User: A loop histidine, flanked by isoleucine and proline, marks this site on the large ribosomal subunit protein uL13c from Pyropia yezoensis. The binder is an antibody Fv.

Target: MNKTQSPSLNTNSHWYVIDAKNQTLGRISTHISNILRGKNKPSYTPYLDTGDYVIVINSAHVSVSGNKTNQKLYRRHSGQPGGLKVETFDQLQTRLPNRIIEKSVKGMLPKGPLGRKLFTKLKVYSGPIHPHVAQKPQEYIV

Starting design: VH: QVQLQESGPGLVKPSQTLSLTCSFSGFSFTRPLQYLGWIRQPSGKGLEWLAHINVYDDKDYNPSLKSRLTISKDTSKNQVSLKITSVTAADTAVYFCAHATRLSPGINYWGQGTLVTVSS VL: DIQMTQSTSSLSASVGDRVTITCRASQSISFGLNWYQQKPGKAVKLLIYYTSNLQSGVPSRFSGSGSGTDYTLTISSLQQEDFATYFCQQDGTDLYTFGQGTKLEIK

Structure prediction before any mutation:
Amino acid sequence: MNKTQSPSLNTNSHWYVIDAKNQTLGRISTHISNILRGKNKPSYTPYLDTGDYVIVINSAHVSVSGNKTNQKLYRRHSGQPGGLKVETFDQLQTRLPNRIIEKSVKGMLPKGPLGRKLFTKLKVYSGPIHPHVAQKPQEYIV
Amino acid sequence: QVQLQESGPGLVKPSQTLSLTCSFSGFSFTRPLQYLGWIRQPSGKGLEWLAHINVYDDKDYNPSLKSRLTISKDTSKNQVSLKITSVTAADTAVYFCAHATRLSPGINYWGQGTLVTVSS
Amino acid sequence: DIQMTQSTSSLSASVGDRVTITCRASQSISFGLNWYQQKPGKAVKLLIYYTSNLQSGVPSRFSGSGSGTDYTLTISSLQQEDFATYFCQQDGTDLYTFGQGTKLEIK
């Protein structure tokens, strides 16, 4: 018997809490992406979901460097002709604070079904509390 | 075992500054998701959260009292302190030291409290 | 800000009784409610977190339930050591808020 075994899709996925308060968007998003993809594990393979869950708290308080608060632009479409809407970082952070981190992380994940599955493991909260205590999450230090 | 021990002046005159200290033991205060803070209870009344601090001096204050509150820590002495300026009789209460973590909800450890009376 | 109201300030009961203590929030809370037990001269004890989860070491006779604005703490068969003050608390985004407490006394 000489067949290649896939890495174990182990049922013991870990859950991590990352506090976004006073963290820069780019730095925290890279850490989140690596955890979701399982790049921090020896069993990592780019084609399989071997990653862990990430809880982000205080997403309303994530920062960007310098003048990016007014210069970084976010675009969305309403689905109507002429429905393109453009917001600064500050405007989107006020309206939908979770979306900032969600968009950044989504852009760092693989496109397609795997990436969509990995994205479901990201749980973003605007304030300091989260509902995932039963999962016994561990602190992740950025 | 985790222990939180409050100490305070007992009696403070109006307009003075109230200083409280919490000495803690039975855990290391080294993780940024741990918070130590203060809650008070006036006689026959409900509990009021005041402030908390983590190891990196990330602080939050009750907005209605923020101008009068200062929280600080001394990690070499395992202490967290609170000052309340310009006290009045309304500041008479039992003051509790409290520990929480953002890994789970709720305030998981409390001290026994110390009574502070503001009286001329 | 969300205010927590415990409409009953004092409740009398006997050992063995089933006791229910209520707490109402001024608006719906997303992450549930915590319950605490306070006895004179003792540290306050967390009993229930997230509405219905027992903290480690808390007897199974304690239970919590509720959703939206209305929450209850239930003691299924009251014991002598359960006579205390009970209060609810919600974890806000920026501020913890507490109910004023319900004192459970011997009838």
């Amino acid at each position: 018997m000489n067949k290649t075994q896939s890495p174990s899709l182990n049922t013991n996925s870990h859950w991590y809490v990352i506090d976004a308060k006073n963290q820069t968007l780019g730095r925290i998003s890279t850490h989140i992406s690596n955890i979701l993809r399982g790049k921090n594990k020896p069993s990592y393979t780019p084609y399989l979901d071997t990653g862990d869950y990430v809880i982000v708290i205080n997403s309303a308080h994530v920062s960007v460097s310098g003048n990016k608060t007014n210069q970084k632009l976010y675009r969305r479409h309403s689905g109507q002709p002429g429905g393109l809407k453009v917001e600064t970082f500050d405007q989107l952070q006020t309206r939908l604070p979770n979306r900032i981190i969600e968009k950044s992380v989504k852009g760092m994940l693989p496109k397609g079904p795997l990436g969509r599955k990995l994205f479901t493991k990201l749980k973003v909260y605007s304030g300091p509390i989260h509902p995932h205590v039963a999962q016994k999450p561990q602190e992740y230090i950025v | 075992q985790v222990q939180l021990q409050e100490s305070g002046p007992g009696l403070v005159k109006p307009s003075q500054t109230l200083s409280l200290t919490c000495s803690f033991s039975g855990f290391s205060f080294t993780r940024p998701l741990q918070y130590l803070g203060w809650i008070r209870q006036p006689s026959g009344k409900g509990l009021e959260w005041l402030a908390h601090i983590n190891v990196y001096d990330d602080k939050d204050y009750n907005p209605s009292l923020k101008s009068r509150l200062t929280i600080s820590k001394d990690t070499s002495k395992n202490q967290v302190s609170l000052k309340i300026t310009s006290v009045t009789a309304a500041d008479t209460a039992v003051y509790f030291c409290a520990h929480a973590t953002r890994l789970s909800p709720g305030i998981n450890y409390w001290g026994q409290g110390t009574l502070v009376t503001v009286s001329s | 800000d969300i205010q927590m109201t415990q409409s009953t300030s004092s409740l009398s009961a006997s050992v063995g009784d089933r006791v229910t203590i209520t707490c109402r929030a001024s608006q719906s809370i997303s992450f549930g409610l915590n319950w605490y037990q306070q006895k004179p001269g003792k540290a306050v004890k967390l009993l229930i977190y997230y509405t219905s989860n027992l903290q480690s070491g808390v007897p199974s006779r304690f239970s919590g339930s509720g959703s939206g604005t209305d929450y209850t703490l239930t003691i299924s068969s009251l014991q002598q050591e359960d006579f205390a003050t009970y209060f609810c608390q919600q974890d806000g985004t920026d501020l913890y808020t507490f109910g004023q407490g319900t004192k459970l006394e011997i009838k």

How do they meet?

Reply: Every structure and binding verdict here comes from computation rather than experiment. Numbering is sequential along each chain, not an antibody scheme. Binder residues carry the label heavy or light; the others are the target's.

CDR-H1 lies against the target's strand residues V17 and D19 and loop residues E139 and I141, while CDR-H2 forms salt bridges with K21. CDR-H3 and the light chain surround the histidine, H130, its loop from P128 to P131, and the helical V133.

User: Heavy P105 in CDR-H3 rests on target V133. Is the P105G mutant predicted to bind less or more avidly than the start?

Reply: Far less avidly, with no reliable pose in the prediction. Glycine removes the ring and frees the backbone, which may unsettle the loop in this sequence context. The start remains the incumbent, the best design so far.

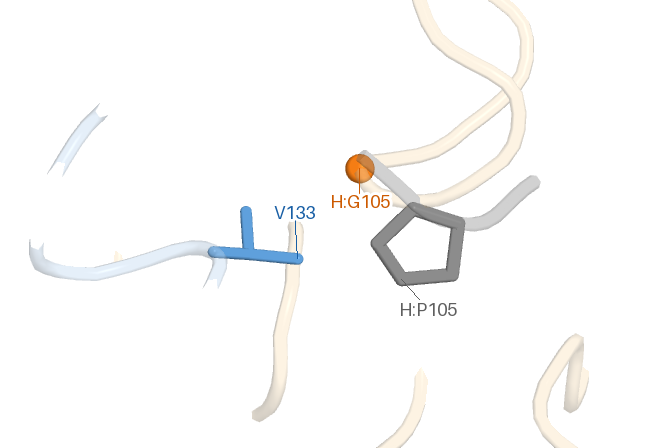
Heavy P105G beside target V133, with the old side chain gray, the new one orange and target residues blue. Here and below, any dashes link polar atoms that lie close in one sampled model; the description keeps to bonds found in a majority of the models.

User: Heavy R31 in CDR-H1 touches target E139 and I141. I'm deciding whether to order R31L. Is it expected to bind better or worse?

Reply: Neither; predicted binding is about the same, so the incumbent stays. Leucine touches only I141, and the backbone of heavy L103 loses its hydrogen bond to H130. Arginine's charge seems dispensable, despite the nearby glutamate.

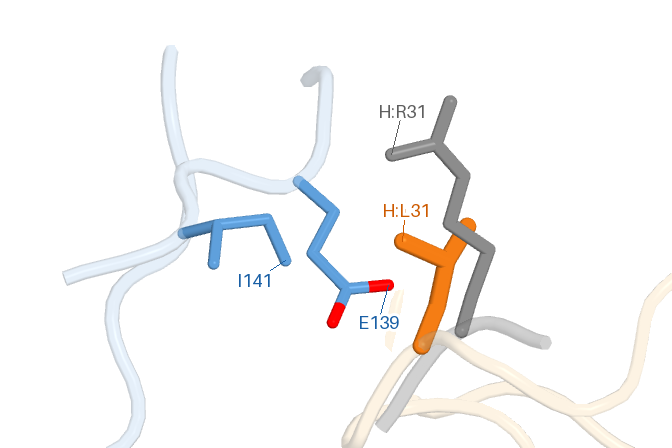
Heavy R31L with target E139 and I141.

User: Its neighbor, heavy P32, sits against target E139. Classify P32K as affinity-enhancing, affinity-reducing or neutral in the prediction.

Reply: Affinity-enhancing, as computed, and it becomes the incumbent. Lysine lies against D19, and its backbone hydrogen-bonds to E139. Heavy D58 loses its salt bridge with K21, but also its proximity to the like-charged D19. The gain may come from a backbone NH, which proline lacks, and a positive charge near target acids.

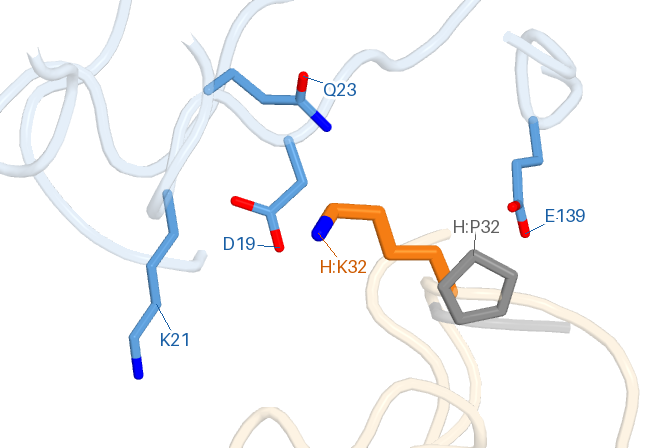
Heavy P32K with target D19, K21, Q23 and E139.

User: With that lysine in place, heavy R31 still touches target E139 and I141. True or false: R31L now strengthens predicted binding.

Reply: True, modelled binding improves, and the incumbent now carries both mutations. Leucine rests on E139, while light F31 loses contact with Y125. Since the same mutation is neutral beside proline, its benefit depends on heavy K32. Perhaps the lysine makes a second positive charge unhelpful, or shifts how the loop sits.

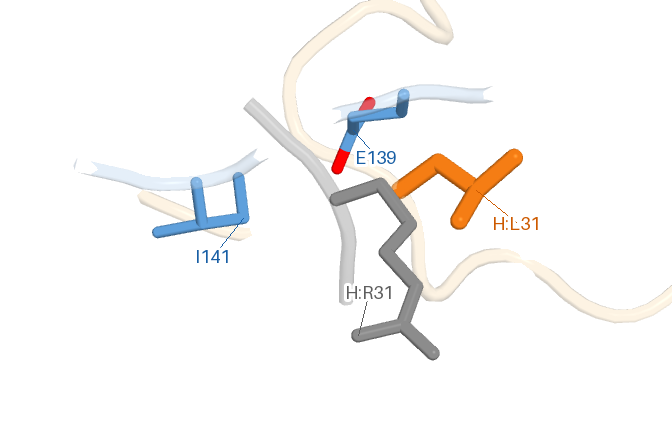
Heavy R31L beside target E139 and I141.

User: Heavy L33 nestles against target V17, D19 and E139, with its backbone hydrogen-bonded to E139. Does L33F weaken predicted binding?

Reply: Yes, predicted binding falls sharply, and no dependable pose emerges. A rigid aromatic ring may be too bulky for the space leucine fills against the strand.

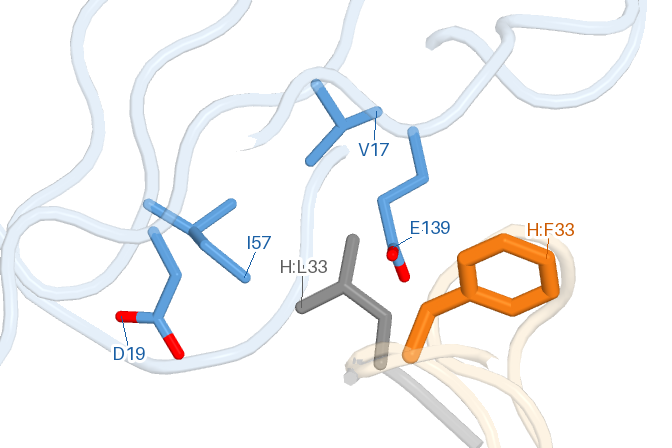
Heavy L33F laid onto the earlier design's pose, with target V17, D19, I57 and E139.

User: Heavy P105 still rests on target V133. Is P105W modelled to bind less or more avidly than the incumbent?

Reply: Far less avidly, in the model. Tryptophan reaches I129, H130 and V133 and hydrogen-bonds to the H130 backbone, while light Y50 loses its own bond to that backbone. The large ring probably crowds the place where CDR-H3 and the light chain meet the target, outweighing its added contacts.

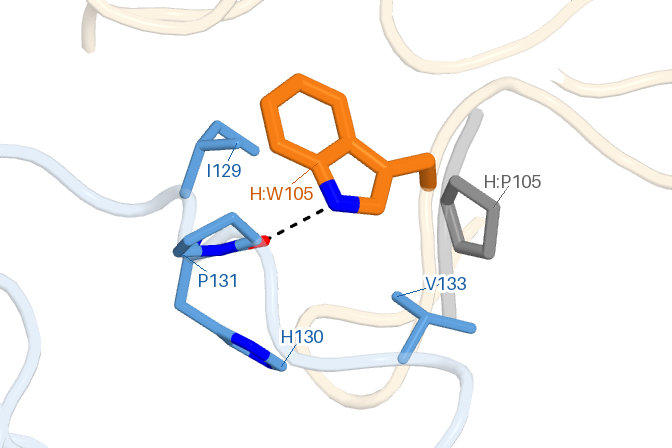
Heavy P105W with target I129, H130, P131 and V133.

User: Light G92 in CDR-L3 only grazes target G127, P128 and I129. If I order G92N, should I expect better or worse binding?

Reply: Neither; expect about the same, so glycine stays. Asparagine skims the same residues. Light D94 gains contact with P128, and light Y50 loses its hydrogen bond to H130. These shifts may offset each other, with the new side chain too peripheral to add much.

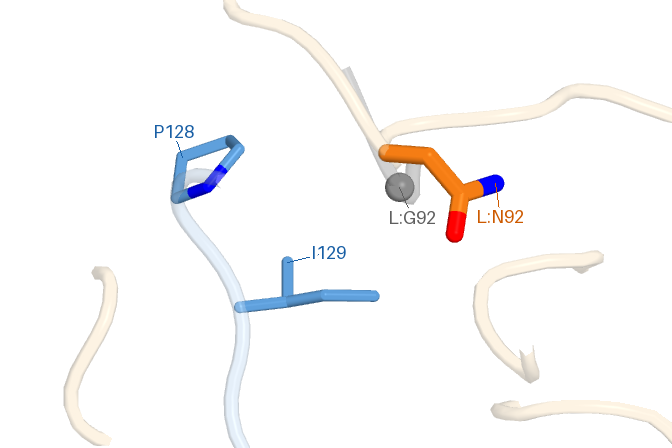
Light G92N with target P128 and I129.

User: Light Y50 in CDR-L2 touches target I129 and P131 and hydrogen-bonds to the H130 backbone. How would you classify the predicted effect of Y50W?

Reply: Strongly affinity-reducing, by the prediction. Tryptophan contacts H130, P131 and V133 without that hydrogen bond, and light D91 comes away from I129. Tyrosine's smaller ring and hydroxyl likely fit this loop better. The bond alone is a doubtful explanation, since light G92N loses it at no evident cost.

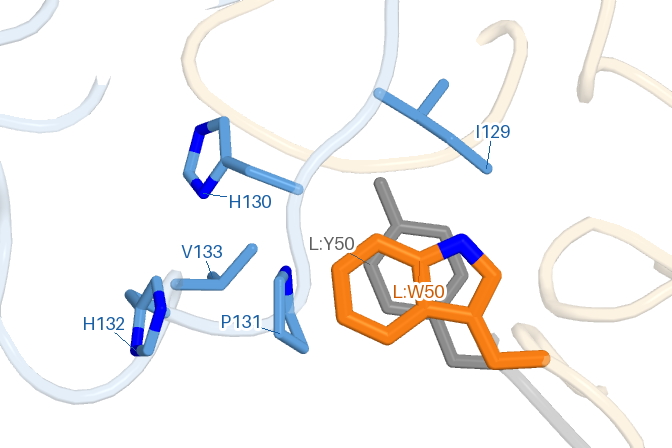
Light Y50W with target I129, H130, P131, H132 and V133.

User: In the incumbent, heavy K32 lies against target I141 and keeps its backbone bond to E139. True or false: K32I strengthens computed binding.

Reply: False; computed binding gets much weaker, and the pose is uncertain. Isoleucine also has a backbone NH, so that group alone seems insufficient. Lysine's charge, or its flexible, unbranched shape, may be what suits this acidic patch.

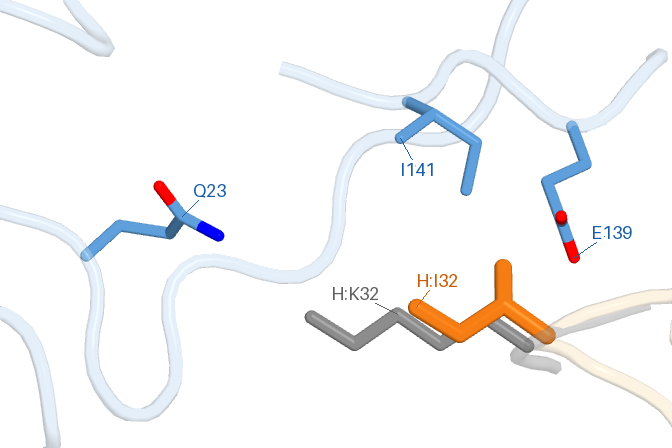
Heavy K32I laid onto the earlier design's pose, with target Q23, E139 and I141.

User: Back at heavy L33, against target V17, D19 and E139, does L33H weaken modelled binding?

Reply: Yes, severely, and the model cannot place the antibody with confidence. Histidine is flat and polar, probably a poor partner for V17. Taken with phenylalanine, it suggests that this spot prefers an aliphatic side chain to a ring.

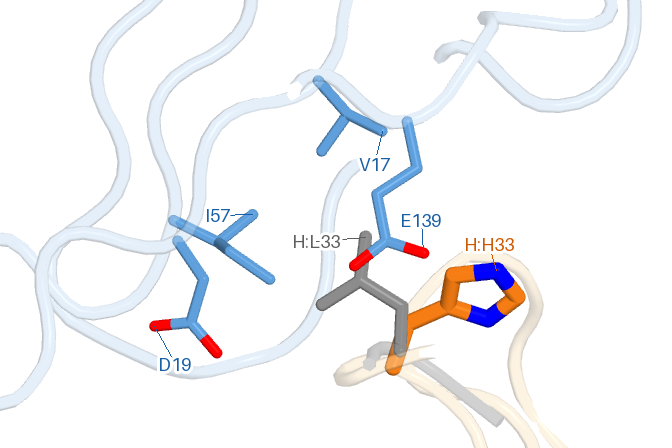
Heavy L33H with target V17, D19, I57 and E139.

User: Heavy L103 in CDR-H3 also leans on target V17. Is L103S predicted to bind less or more avidly?

Reply: Far less avidly, with no trustworthy pose predicted. Small, polar serine presumably cannot replace the hydrophobic cover that leucine gives V17.

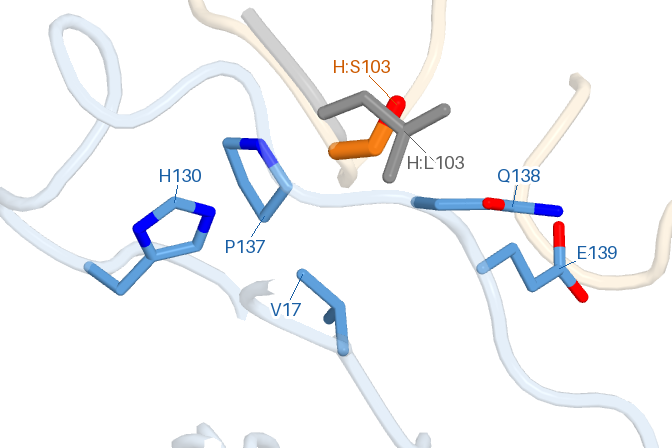
Heavy L103S with target V17, H130, P137, Q138 and E139.

User: I'm considering ordering heavy P105G on the incumbent, where the proline still touches target V133. Is predicted binding better or worse?

Reply: Better; predicted binding improves, and this mutant becomes the incumbent. Glycine hardly reaches V133, but heavy R102 gains a hydrogen bond to the P128 backbone. Light Y50 loses its bond to H130, and light D91 loosens from I129.

The same mutation fares very badly in the start, which differs only at heavy positions 31 and 32. Once CDR-H1 is better seated, flexibility may let CDR-H3 settle against the target instead of coming loose.

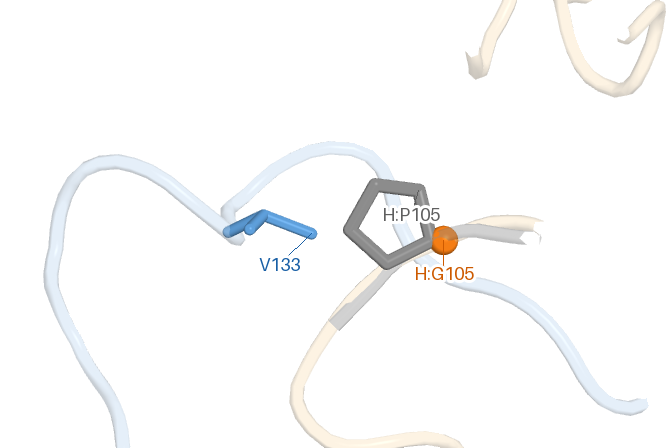
Heavy P105G with target V133.

User: Next door, heavy S104 just brushes target V133. Classify S104W by predicted affinity: enhancing, reducing or neutral?

Reply: Affinity-reducing, by a wide computed margin, and without a credible pose. A slight contact need not mean spare room: tryptophan may not fit within this turn of the loop.

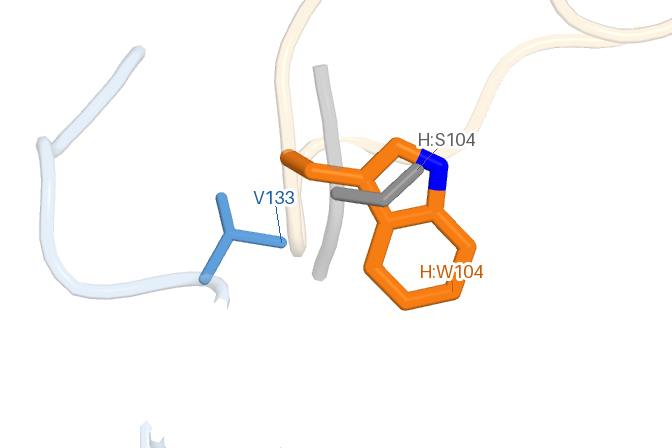
Heavy S104W with target V133.

User: Heavy Y35 in CDR-H1 makes only glancing contact with target D19. True or false: Y35I is expected to strengthen binding.

Reply: False; expected binding is far weaker, and no convincing pose appears. Its target contacts don't explain this. The tyrosine might support the antibody's own binding loops.

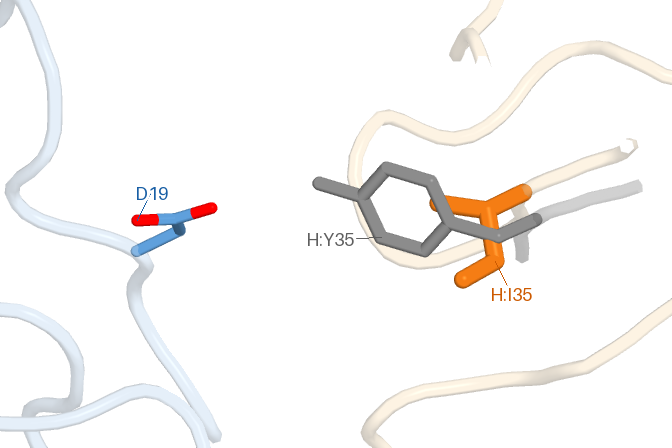
Heavy Y35I with target D19.

User: Light D91 in CDR-L3 now scarcely meets target P128 and I129. Does D91F weaken predicted binding?

Reply: Yes, the predicted loss is large. Phenylalanine does press against P128 and I129, and heavy K32 gains a hydrogen bond to the K21 backbone, so the contacts leave the drop unexplained. The ring may disturb neighboring antibody loops.

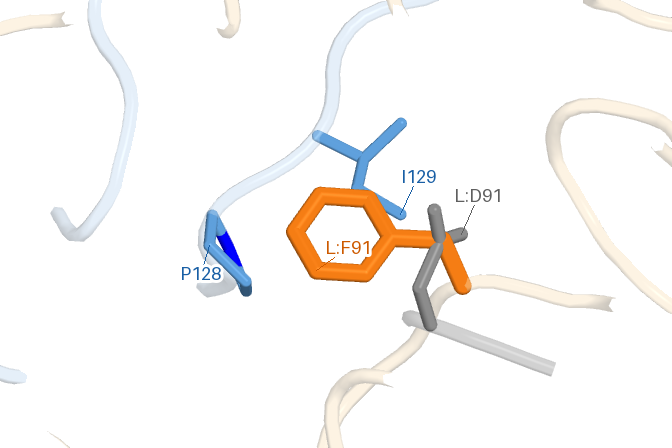
Light D91F with target P128 and I129.

User: Heavy L103 now touches target V17, Q138 and E139. Is L103T computed to bind less or more avidly than the incumbent?

Reply: Less avidly, as computed, so leucine stays. Threonine touches the same residues. Heavy L31 gains contact with I141 and heavy K32 bonds to the K21 backbone, but heavy R102 loses its bond to P128. Like serine, threonine is probably too short and polar to cover V17 well.

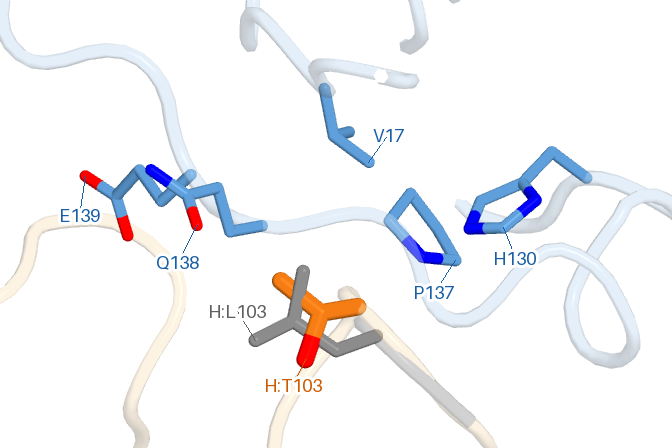
Heavy L103T with target V17, H130, P137, Q138 and E139.

User: Which design comes out best overall?

Reply: The one carrying heavy R31L, P32K and P105G. It is predicted to bind far better than the start, with moderate confidence in its modelled interface.

Final design: VH: QVQLQESGPGLVKPSQTLSLTCSFSGFSFTLKLQYLGWIRQPSGKGLEWLAHINVYDDKDYNPSLKSRLTISKDTSKNQVSLKITSVTAADTAVYFCAHATRLSGGINYWGQGTLVTVSS VL: DIQMTQSTSSLSASVGDRVTITCRASQSISFGLNWYQQKPGKAVKLLIYYTSNLQSGVPSRFSGSGSGTDYTLTISSLQQEDFATYFCQQDGTDLYTFGQGTKLEIK

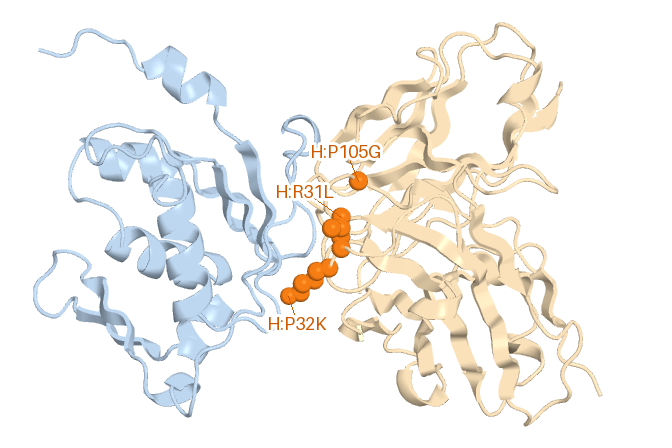
The whole final complex, with the target pale blue, the binder pale orange and side chains that differ from the start as orange spheres.

User: What does this target want from a binder?

Reply: The predictions favor leucines at heavy 33 and 103 over target V17, with the backbone of heavy 32 and 33 hydrogen-bonded to E139. They favor lysine at heavy 32 and, alongside it, leucine at heavy 31. With both present, glycine is preferred at heavy 105, and heavy R102 lies on I57 and P128 while bonding to P128 and H130.

Around the histidine loop, tyrosine is preferred to tryptophan at light 50. Light F31 covers I129 to P131, light Y49 rests on V133, and heavy D60 pairs with K21, though no mutant tests these three or heavy R102.

The predictions disfavor rings at heavy 33, small polar residues at heavy 103, isoleucine at heavy 32 or 35, and bulky aromatics at heavy 104, heavy 105 or light 91, even where they add contacts. The preferences at heavy 31 and 105 depend on the surrounding sequence, and appear here only in designs that already have lysine at heavy 32.